The target is a type II toxin-antitoxin system RelE/ParE family toxin from Selenomonas.

Target sequence: MRYRLIVPAYVEAQIDACIAYIVQTLHNPDAARSVLDELVETYERLSCLPEAAPLCRDAYLRAKNYRIITLPHHHYLLIYRMEERIVYVVGFFHMRENYRDKL

Starting nanobody, numbered sequentially along the chain: EVQLLESGGGLVQAGDSLRLSCAASGRTFSRNMMGWFRQAPGKEREFVAAISSIEGKTYYADSVKGRFTISRDNAKNTVYLQMNSLKPEDTAIYYCAALPIALRSLRQNPELYRYWGQGTQVTVSS

Modelled complex:
């Protein structure tokens, strides 16, 4: 069973800014490729079994039925919601960001 | 998995036009940016043009701006490169490439493109 994954332009901008920082400021294209590979794998997991990741613990985000999934080996996460057979990604963040305030 | 197949290369005279095609198959909806790169003998692979699937924005290297046009046919899952006013310095193998995650600020970095076609030769004689 497969879900349609929607990544809006503002989330793509968050990812772009992150990858650009790793490549252009930290001069670490190997890490950038690794983050990209894990994002692709995470998108695949969300397309197949988005219900496996937990709801956000924050009460405000939980009330919106937002879920959280982390990258396996990098300190980044995606926040998303489900509606029928669609997964809507609502944000890409570093784990230490106050992402609650940005959603 | 994405497969990319270029076509449309050939031998032309300076001033002529060519249209390259890149047919994508497989999981193309996760291919949010498509690009063209080229490599002349003895040179590094260089960025030519890219198109974003979400907003349809197009990007060009300075050396081809105004002469080349990238476009997309979503029904055919194909990206095109219309090359007008061709010059001998445009001679190269042209490669289609795909980024599964749209990276607008990094569109010209070939090391970040995950999927590549096998290339099509364009030769422009003077």
């Amino acid at each position: 069973m497969r879900y349609r994954l929607i990544v809006p332009a503002y989330v793509e901008a968050q990812i772009d800014a992150c990858i650009a920082y790793i490549v252009q400021t930290l001069h670490n294209p190997d890490a950038a490729r690794s983050v990209l590979d894990e994002l692709v794998e995470t998108y695949e997991r969300l397309s197949c079994l988005p219900e496996a990741a937990p709801l956000c613990r924050d009460a405000y985000l939980r009330a919106k039925n937002y879920r959280i999934i982390t990258l396996p080996h990098h300190h980044y996460l995606l926040i998303y919601r489900m509606e029928e057979r669609i997964v809507y990604v609502v944000g890409f963040f570093h784990m230490r960001e106050n992402y609650r305030d940005k959603l | 998995e994405v497969q990319l197949l270029e076509s449309g290369g050939g031998l032309v005279q300076a001033g002529d036009s060519l249209r390259l095609s890149c047919a994508a198959s497989g999981r193309t909806f996760s291919r949010n940016m498509m690009g063209w790169f080229r490599q002349a003998p003895g040179k590094e692979r260089e960025f030519v043009a890219a198109i974003s699937s979400i907003e349809g924005k197009t990007y060009y290297a300075d050396s081809v701006k105004g002469r080349f046009t990238i476009s997309r046919d979503n029904a055919k899952n194909t990206v095109y490169l219309q090359m007008n006013s061709l010059k001998p310095e445009d001679t190269a193998i042209y490669y289609c490439a795909a980024l599964p995650i749209a990276l607008r600020s990094l569109r010209q970095n070939p090391e970040l493109y995950r999927y590549w076609g096998q290339g099509t030769q364009v030769t422009v004689s003077s």

All structures and binding effects described here are computed, not measured.

The variant Leu112Glu, in the binder's CDR3, is predicted to weaken binding severely. Leu112 rests against the target's Val23, and with glutamate in its place the nanobody cannot be positioned reliably on the target, so there are no new contacts to interpret. A likely cause is the cost of putting a charged group against a nonpolar side chain. The starting design remains the baseline.

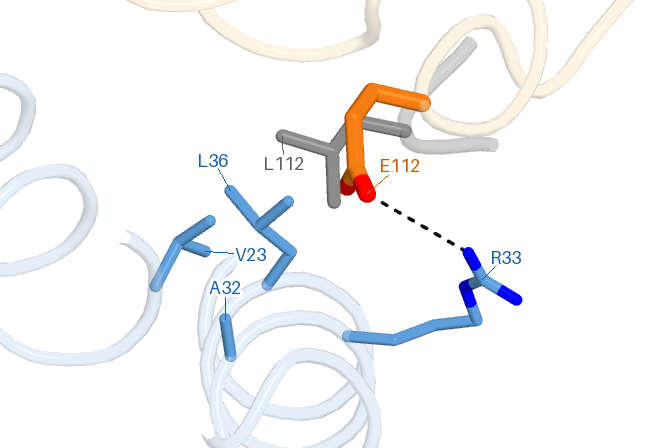
Leu112Glu near target Val23, Ala32, Arg33 and Leu36, with the old side chain in gray, the new one in orange and target residues in blue. Dashes in these pictures mark polar contacts in a single prediction; the text counts only contacts that most of the models share.

Glu111Asp, one position earlier in CDR3, is predicted to be neutral. Glu111 only grazes the target's Arg33, whereas the shorter aspartate makes a backbone hydrogen bond to it and lies against target Pro29. Elsewhere, binder Leu112 gains contact with target Ile19, but binder Arg114 comes close to the target's Arg33, which is also positive. These gains and the repulsion may offset each other, and the change is not kept.

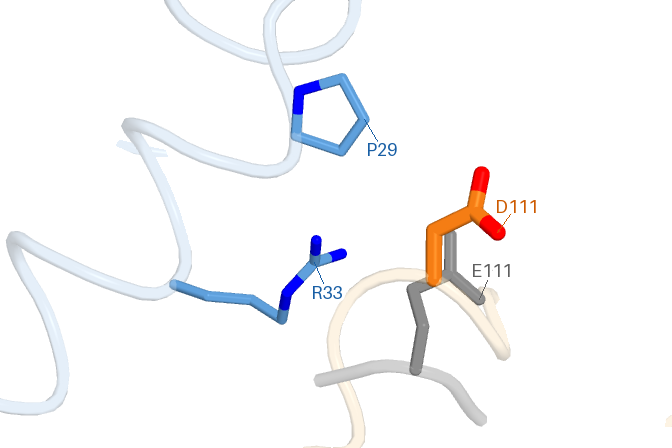
Glu111Asp with target Pro29 and Arg33.

The CDR3 change Arg114Lys is computed to be favorable. Both residues form a salt bridge with the target's Asp37, so the contacts alone do not explain the gain. Lysine carries its charge on a smaller group than arginine does, which may fit more easily against this helical surface. Lys114 becomes part of the baseline.

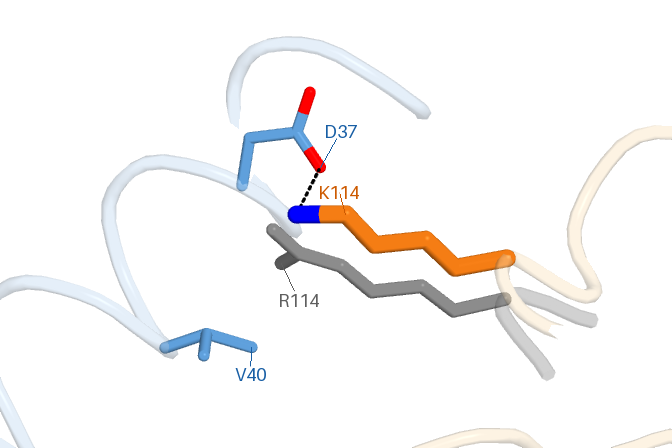
Arg114Lys with target Asp37 and Val40.

With Glu111Tyr, the nanobody is a poorer predicted binder. In the current baseline, Glu111 forms a salt bridge with the target's Arg33. Tyrosine trades this for packing against target Pro29 and Arg33, a hydrogen bond to target Asp30 and a backbone hydrogen bond to Arg33. The added contacts apparently do not make up for the lost charge pair, or for the cost of fitting a large ring here. Glu111 stays.

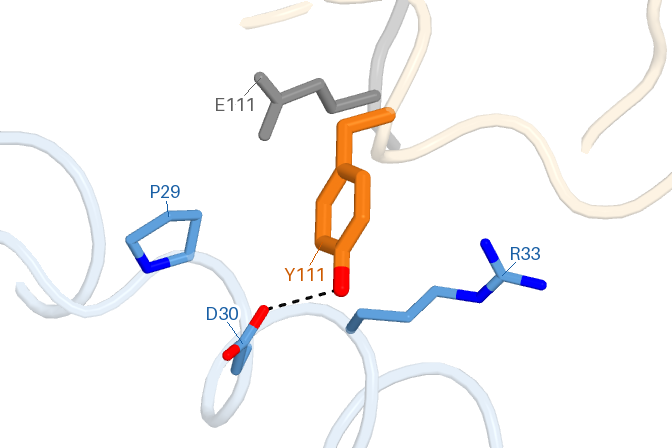
Glu111Tyr with target Pro29, Asp30 and Arg33.

Arg104Pro, also in CDR3, is predicted to strengthen binding. Despite their opposite charges, the baseline's Arg104 makes only marginal contact with the target's Asp16, while the proline ring sits against it. Proline also restricts the backbone, so it may hold the loop in a shape that suits the target helix. The change is carried forward alongside Lys114.

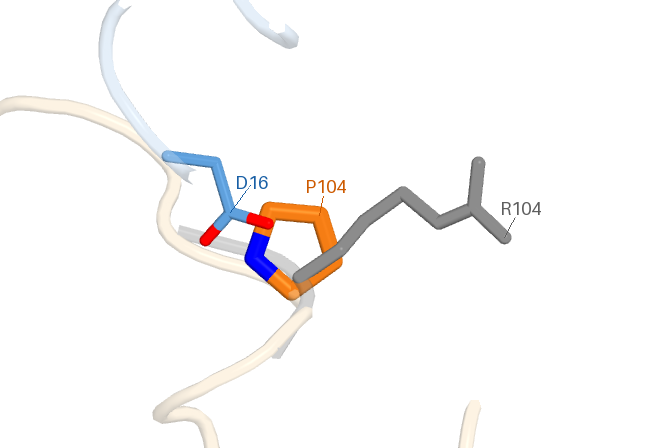
Arg104Pro with target Asp16.

For Leu106Trp in CDR3, the predicted effect is strongly negative. Leu106 lies on a patch formed by the target's Ile19, Ala20, Val23 and Gln24. Tryptophan reaches the same residues and adds a hydrogen bond to target Asp16, but other parts of the loop lose their hold: binder Ile101, Leu103 and Pro104 no longer pack against target Leu36, Ile19 and Asp16, respectively. The bulky indole seems to fit only by displacing its neighbors, and the baseline keeps leucine.

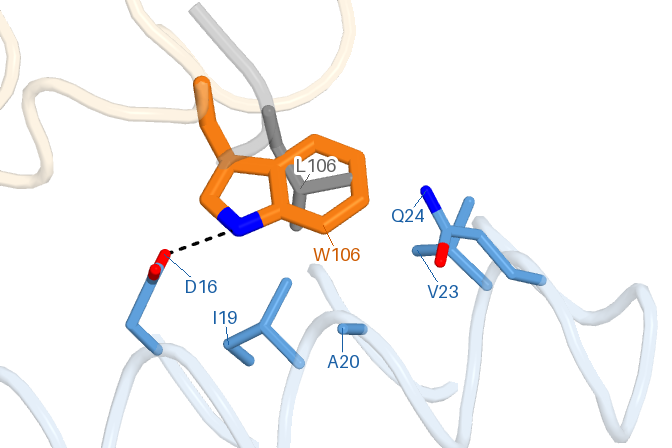
Leu106Trp with target Asp16, Ile19, Ala20, Val23 and Gln24.

Ile101Thr, near the start of CDR3, is predicted to be tolerated, with no clear gain. Isoleucine contacts a hydrophobic cluster on the target made of Leu36, Leu39, Val40 and Tyr43. The smaller, polar threonine gives this up and hydrogen bonds to target Glu12. New packing also appears between binder Arg27 and target Arg2, binder Pro100 and target Leu36, and binder Leu103 and target Ile15. The interface appears to exchange one set of contacts for another of similar value. Ile101 is retained.

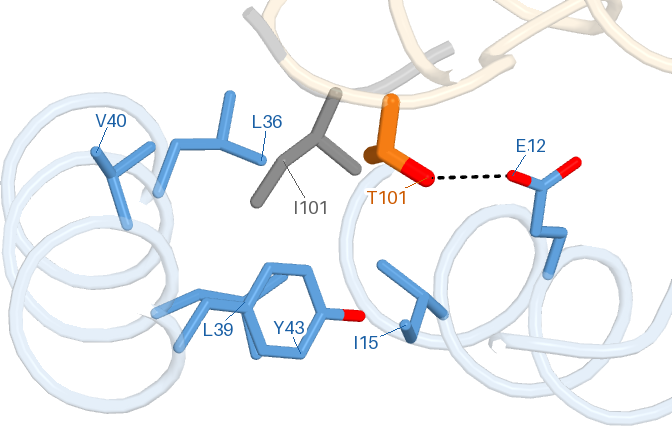
Ile101Thr with target Glu12, Ile15, Leu36, Leu39, Val40 and Tyr43.

In CDR1, Thr28Ile leaves predicted binding about where it was. Neither side chain keeps a consistent contact with the target, so the added hydrophobic surface probably has nothing to act on. The neighboring binder residue Phe29 does gain contact with target Tyr43, without evident benefit. The baseline is unchanged.

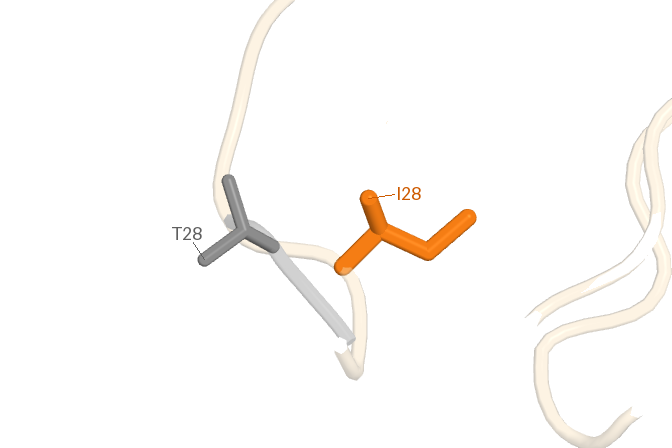
Thr28Ile, with no target residue near enough to be drawn.

The CDR3 variant Leu106Met is computed to be neither favorable nor unfavorable. Methionine keeps leucine's contacts with the target's Ala20, Val23 and Gln24 and loses the one with Ile19. Set beside the tryptophan result, this suggests that the patch accepts a medium-sized nonpolar side chain much more readily than a large, rigid one. Leu106 remains in place.

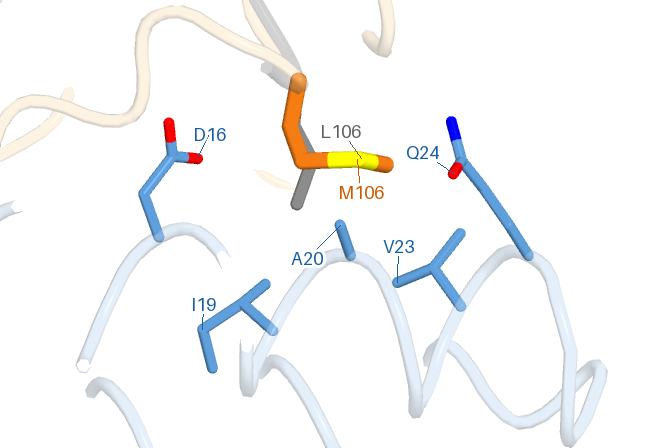
Leu106Met with target Asp16, Ile19, Ala20, Val23 and Gln24.

Glu111Thr has no appreciable predicted effect. In this baseline, Glu111 meets the target's Arg33 through a backbone hydrogen bond, and threonine preserves it. A negative charge therefore seems dispensable in this setting. Since aspartate and threonine are both tolerated, tyrosine's size becomes the more plausible reason for its result, although the three were made on different baselines. The change is not adopted.

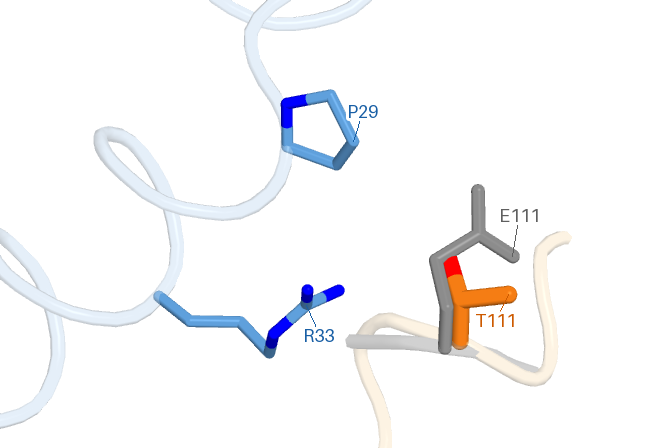
Glu111Thr with target Pro29 and Arg33.

With Phe29Ile in CDR1, the nanobody is about as good a predicted binder as the baseline. The phenylalanine ring touches the target's Val40, while isoleucine finds no lasting contact. Binder Arg31 gains packing against target Glu12, which may compensate, or the ring's contact may simply be worth little. Phe29 is kept.

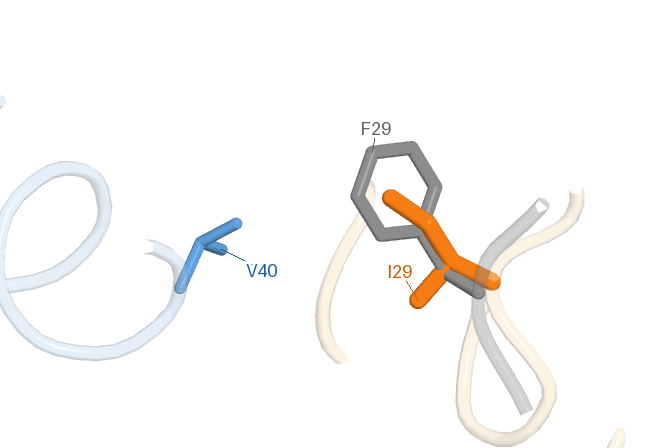
Phe29Ile with target Val40.

At the same binder position, Phe29Pro is predicted to be neutral. The contact with target Val40 disappears again, and this time nothing is gained elsewhere. This supports the view that the aromatic ring contributes little, and it suggests that this part of CDR1 can accommodate a constrained backbone. The baseline stays as it is.

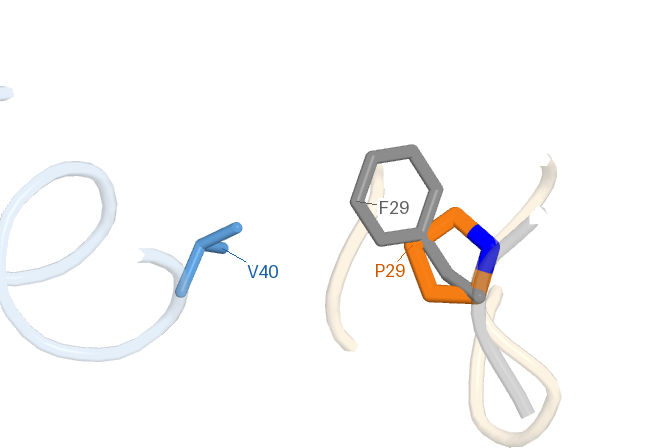
Phe29Pro with target Val40.

Ser105Arg, in CDR3, is computed to be unfavorable. Serine holds the target's Asp16 through both a side-chain and a backbone hydrogen bond. Arginine keeps the backbone bond, forms a salt bridge with Asp16 and lies along target Asp16, Ala17 and Ala20. Binder Leu103 gains contact with target Ile15, but binder Glu111 loses its backbone hydrogen bond to target Arg33. A short hydroxyl may let the loop sit more comfortably than a long side chain does, even one of complementary charge. Ser105 stays.

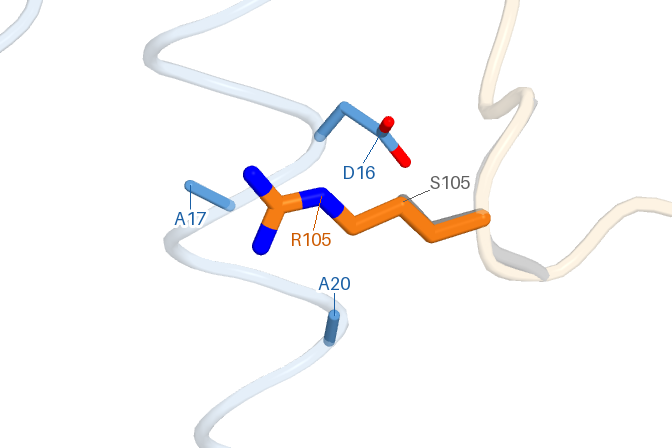
Ser105Arg with target Asp16, Ala17 and Ala20.

Pro104Val is predicted to weaken binding. Valine makes a backbone hydrogen bond to the target's Asp16 but lacks proline's packing against that residue. With both arginine and valine falling short of proline, the benefit probably comes from the ring's shape or its restraint on the backbone, and a small nonpolar side chain is not enough. The baseline retains Pro104.

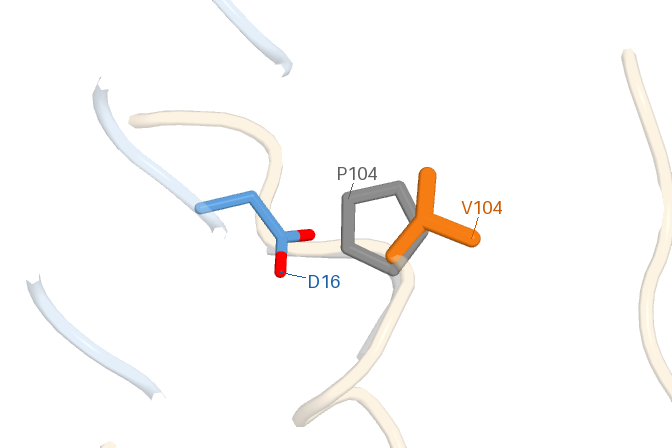
Pro104Val with target Asp16.

The change Ala102Pro, in the same stretch of CDR3, is predicted to be advantageous. Alanine has no consistent contact with the target, whereas proline settles against the target's Glu12. The ring adds contact surface and may also stiffen the loop between binder Ile101 and Leu103, both of which face hydrophobic target residues. Pro102 joins Pro104 and Lys114 in the baseline.

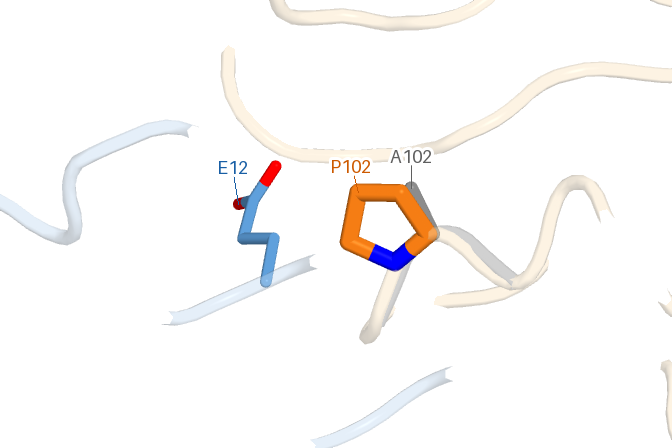
Ala102Pro with target Glu12.

For Arg31Asn in CDR1, the predicted effect is negligible. Arginine only brushes the target's Leu5. Asparagine hydrogen bonds to the backbone of target Val7 and to target Glu12, and it also packs against that glutamate. The extra contacts do not show up in the outcome, perhaps because polar groups must give up bonds with water to form them. The change is not carried forward.

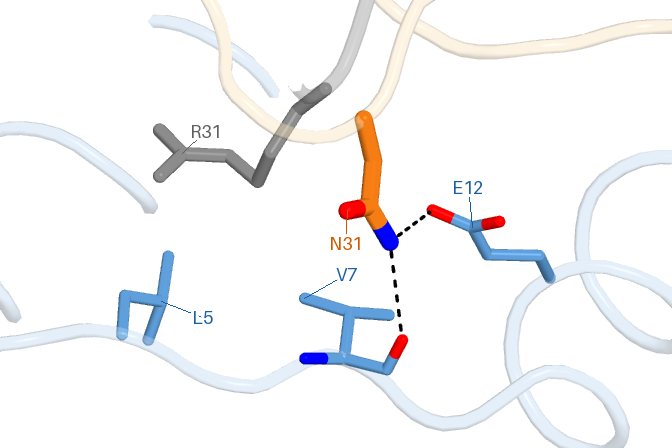
Arg31Asn with target Leu5, Val7 and Glu12.

Leu112Phe, in CDR3, is predicted to bind about as well as the baseline. Phenylalanine keeps leucine's contact with the target's Val23 and extends to target Pro29, Ala32 and Arg33. Together with the glutamate result, this suggests that the position needs nonpolar character but gains little from a larger side chain. Leu112 is retained.

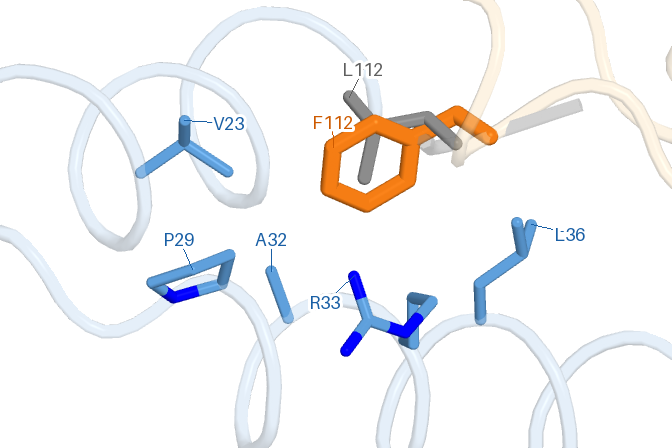
Leu112Phe with target Val23, Pro29, Ala32, Arg33 and Leu36.

The best design overall combines Ala102Pro, Arg104Pro and Arg114Lys. It is a far better predicted binder than the starting nanobody, and its interface is modelled with confidence.

Final sequence: EVQLLESGGGLVQAGDSLRLSCAASGRTFSRNMMGWFRQAPGKEREFVAAISSIEGKTYYADSVKGRFTISRDNAKNTVYLQMNSLKPEDTAIYYCAALPIPLPSLRQNPELYKYWGQGTQVTVSS

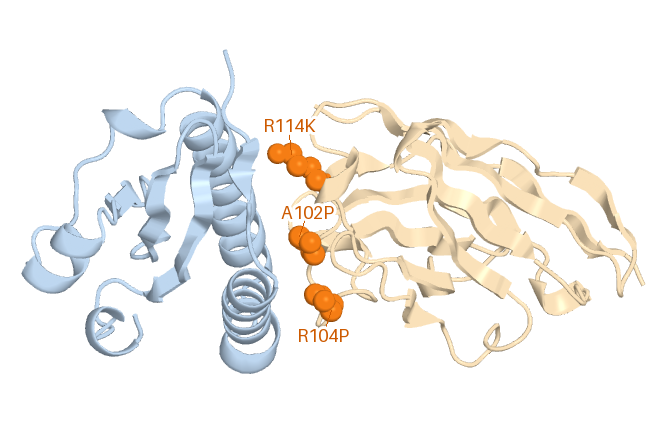
The whole final complex, with the target in pale blue, the binder in pale orange and the side chains from Ala102Pro, Arg104Pro and Arg114Lys as orange spheres.

The predictions favor a binder whose CDR3 lays nonpolar side chains across the target's helices. Binder Pro100 and Ile101 cover target Val40, with Ile101 also reaching target Leu36 and Tyr43, although threonine is tolerated at 101 as other contacts shift. Binder Leu103 spans target Asp16, Ile19 and Leu36. Around target Val23, the preference is for a medium-sized hydrophobic residue at binder position 106, leucine or methionine, and for leucine or phenylalanine at 112.

Between these hydrophobic contacts, the predictions favor prolines at binder positions 102 and 104, set against target Glu12 and Asp16. The preferred polar anchors are serine at binder position 105, hydrogen bonded to target Asp16, and lysine at 114, paired with target Asp37. Outside CDR3, binder Ile54 contacts target Ala9 and Glu12, and binder Arg27 pairs with target Glu44 while sitting near the like-charged target Arg2, but neither position is varied here. The changes tried at binder positions 28, 29 and 31 make little predicted difference.

On the binder, the predictions argue most strongly against glutamate at 112 and tryptophan at 106, and also against arginine at 105, tyrosine at 111 and the loss of proline at 104. Several of these changes add contacts of their own and still fare worse, so the predictions favor side chains that fit the available space and leave the rest of CDR3 seated on the target.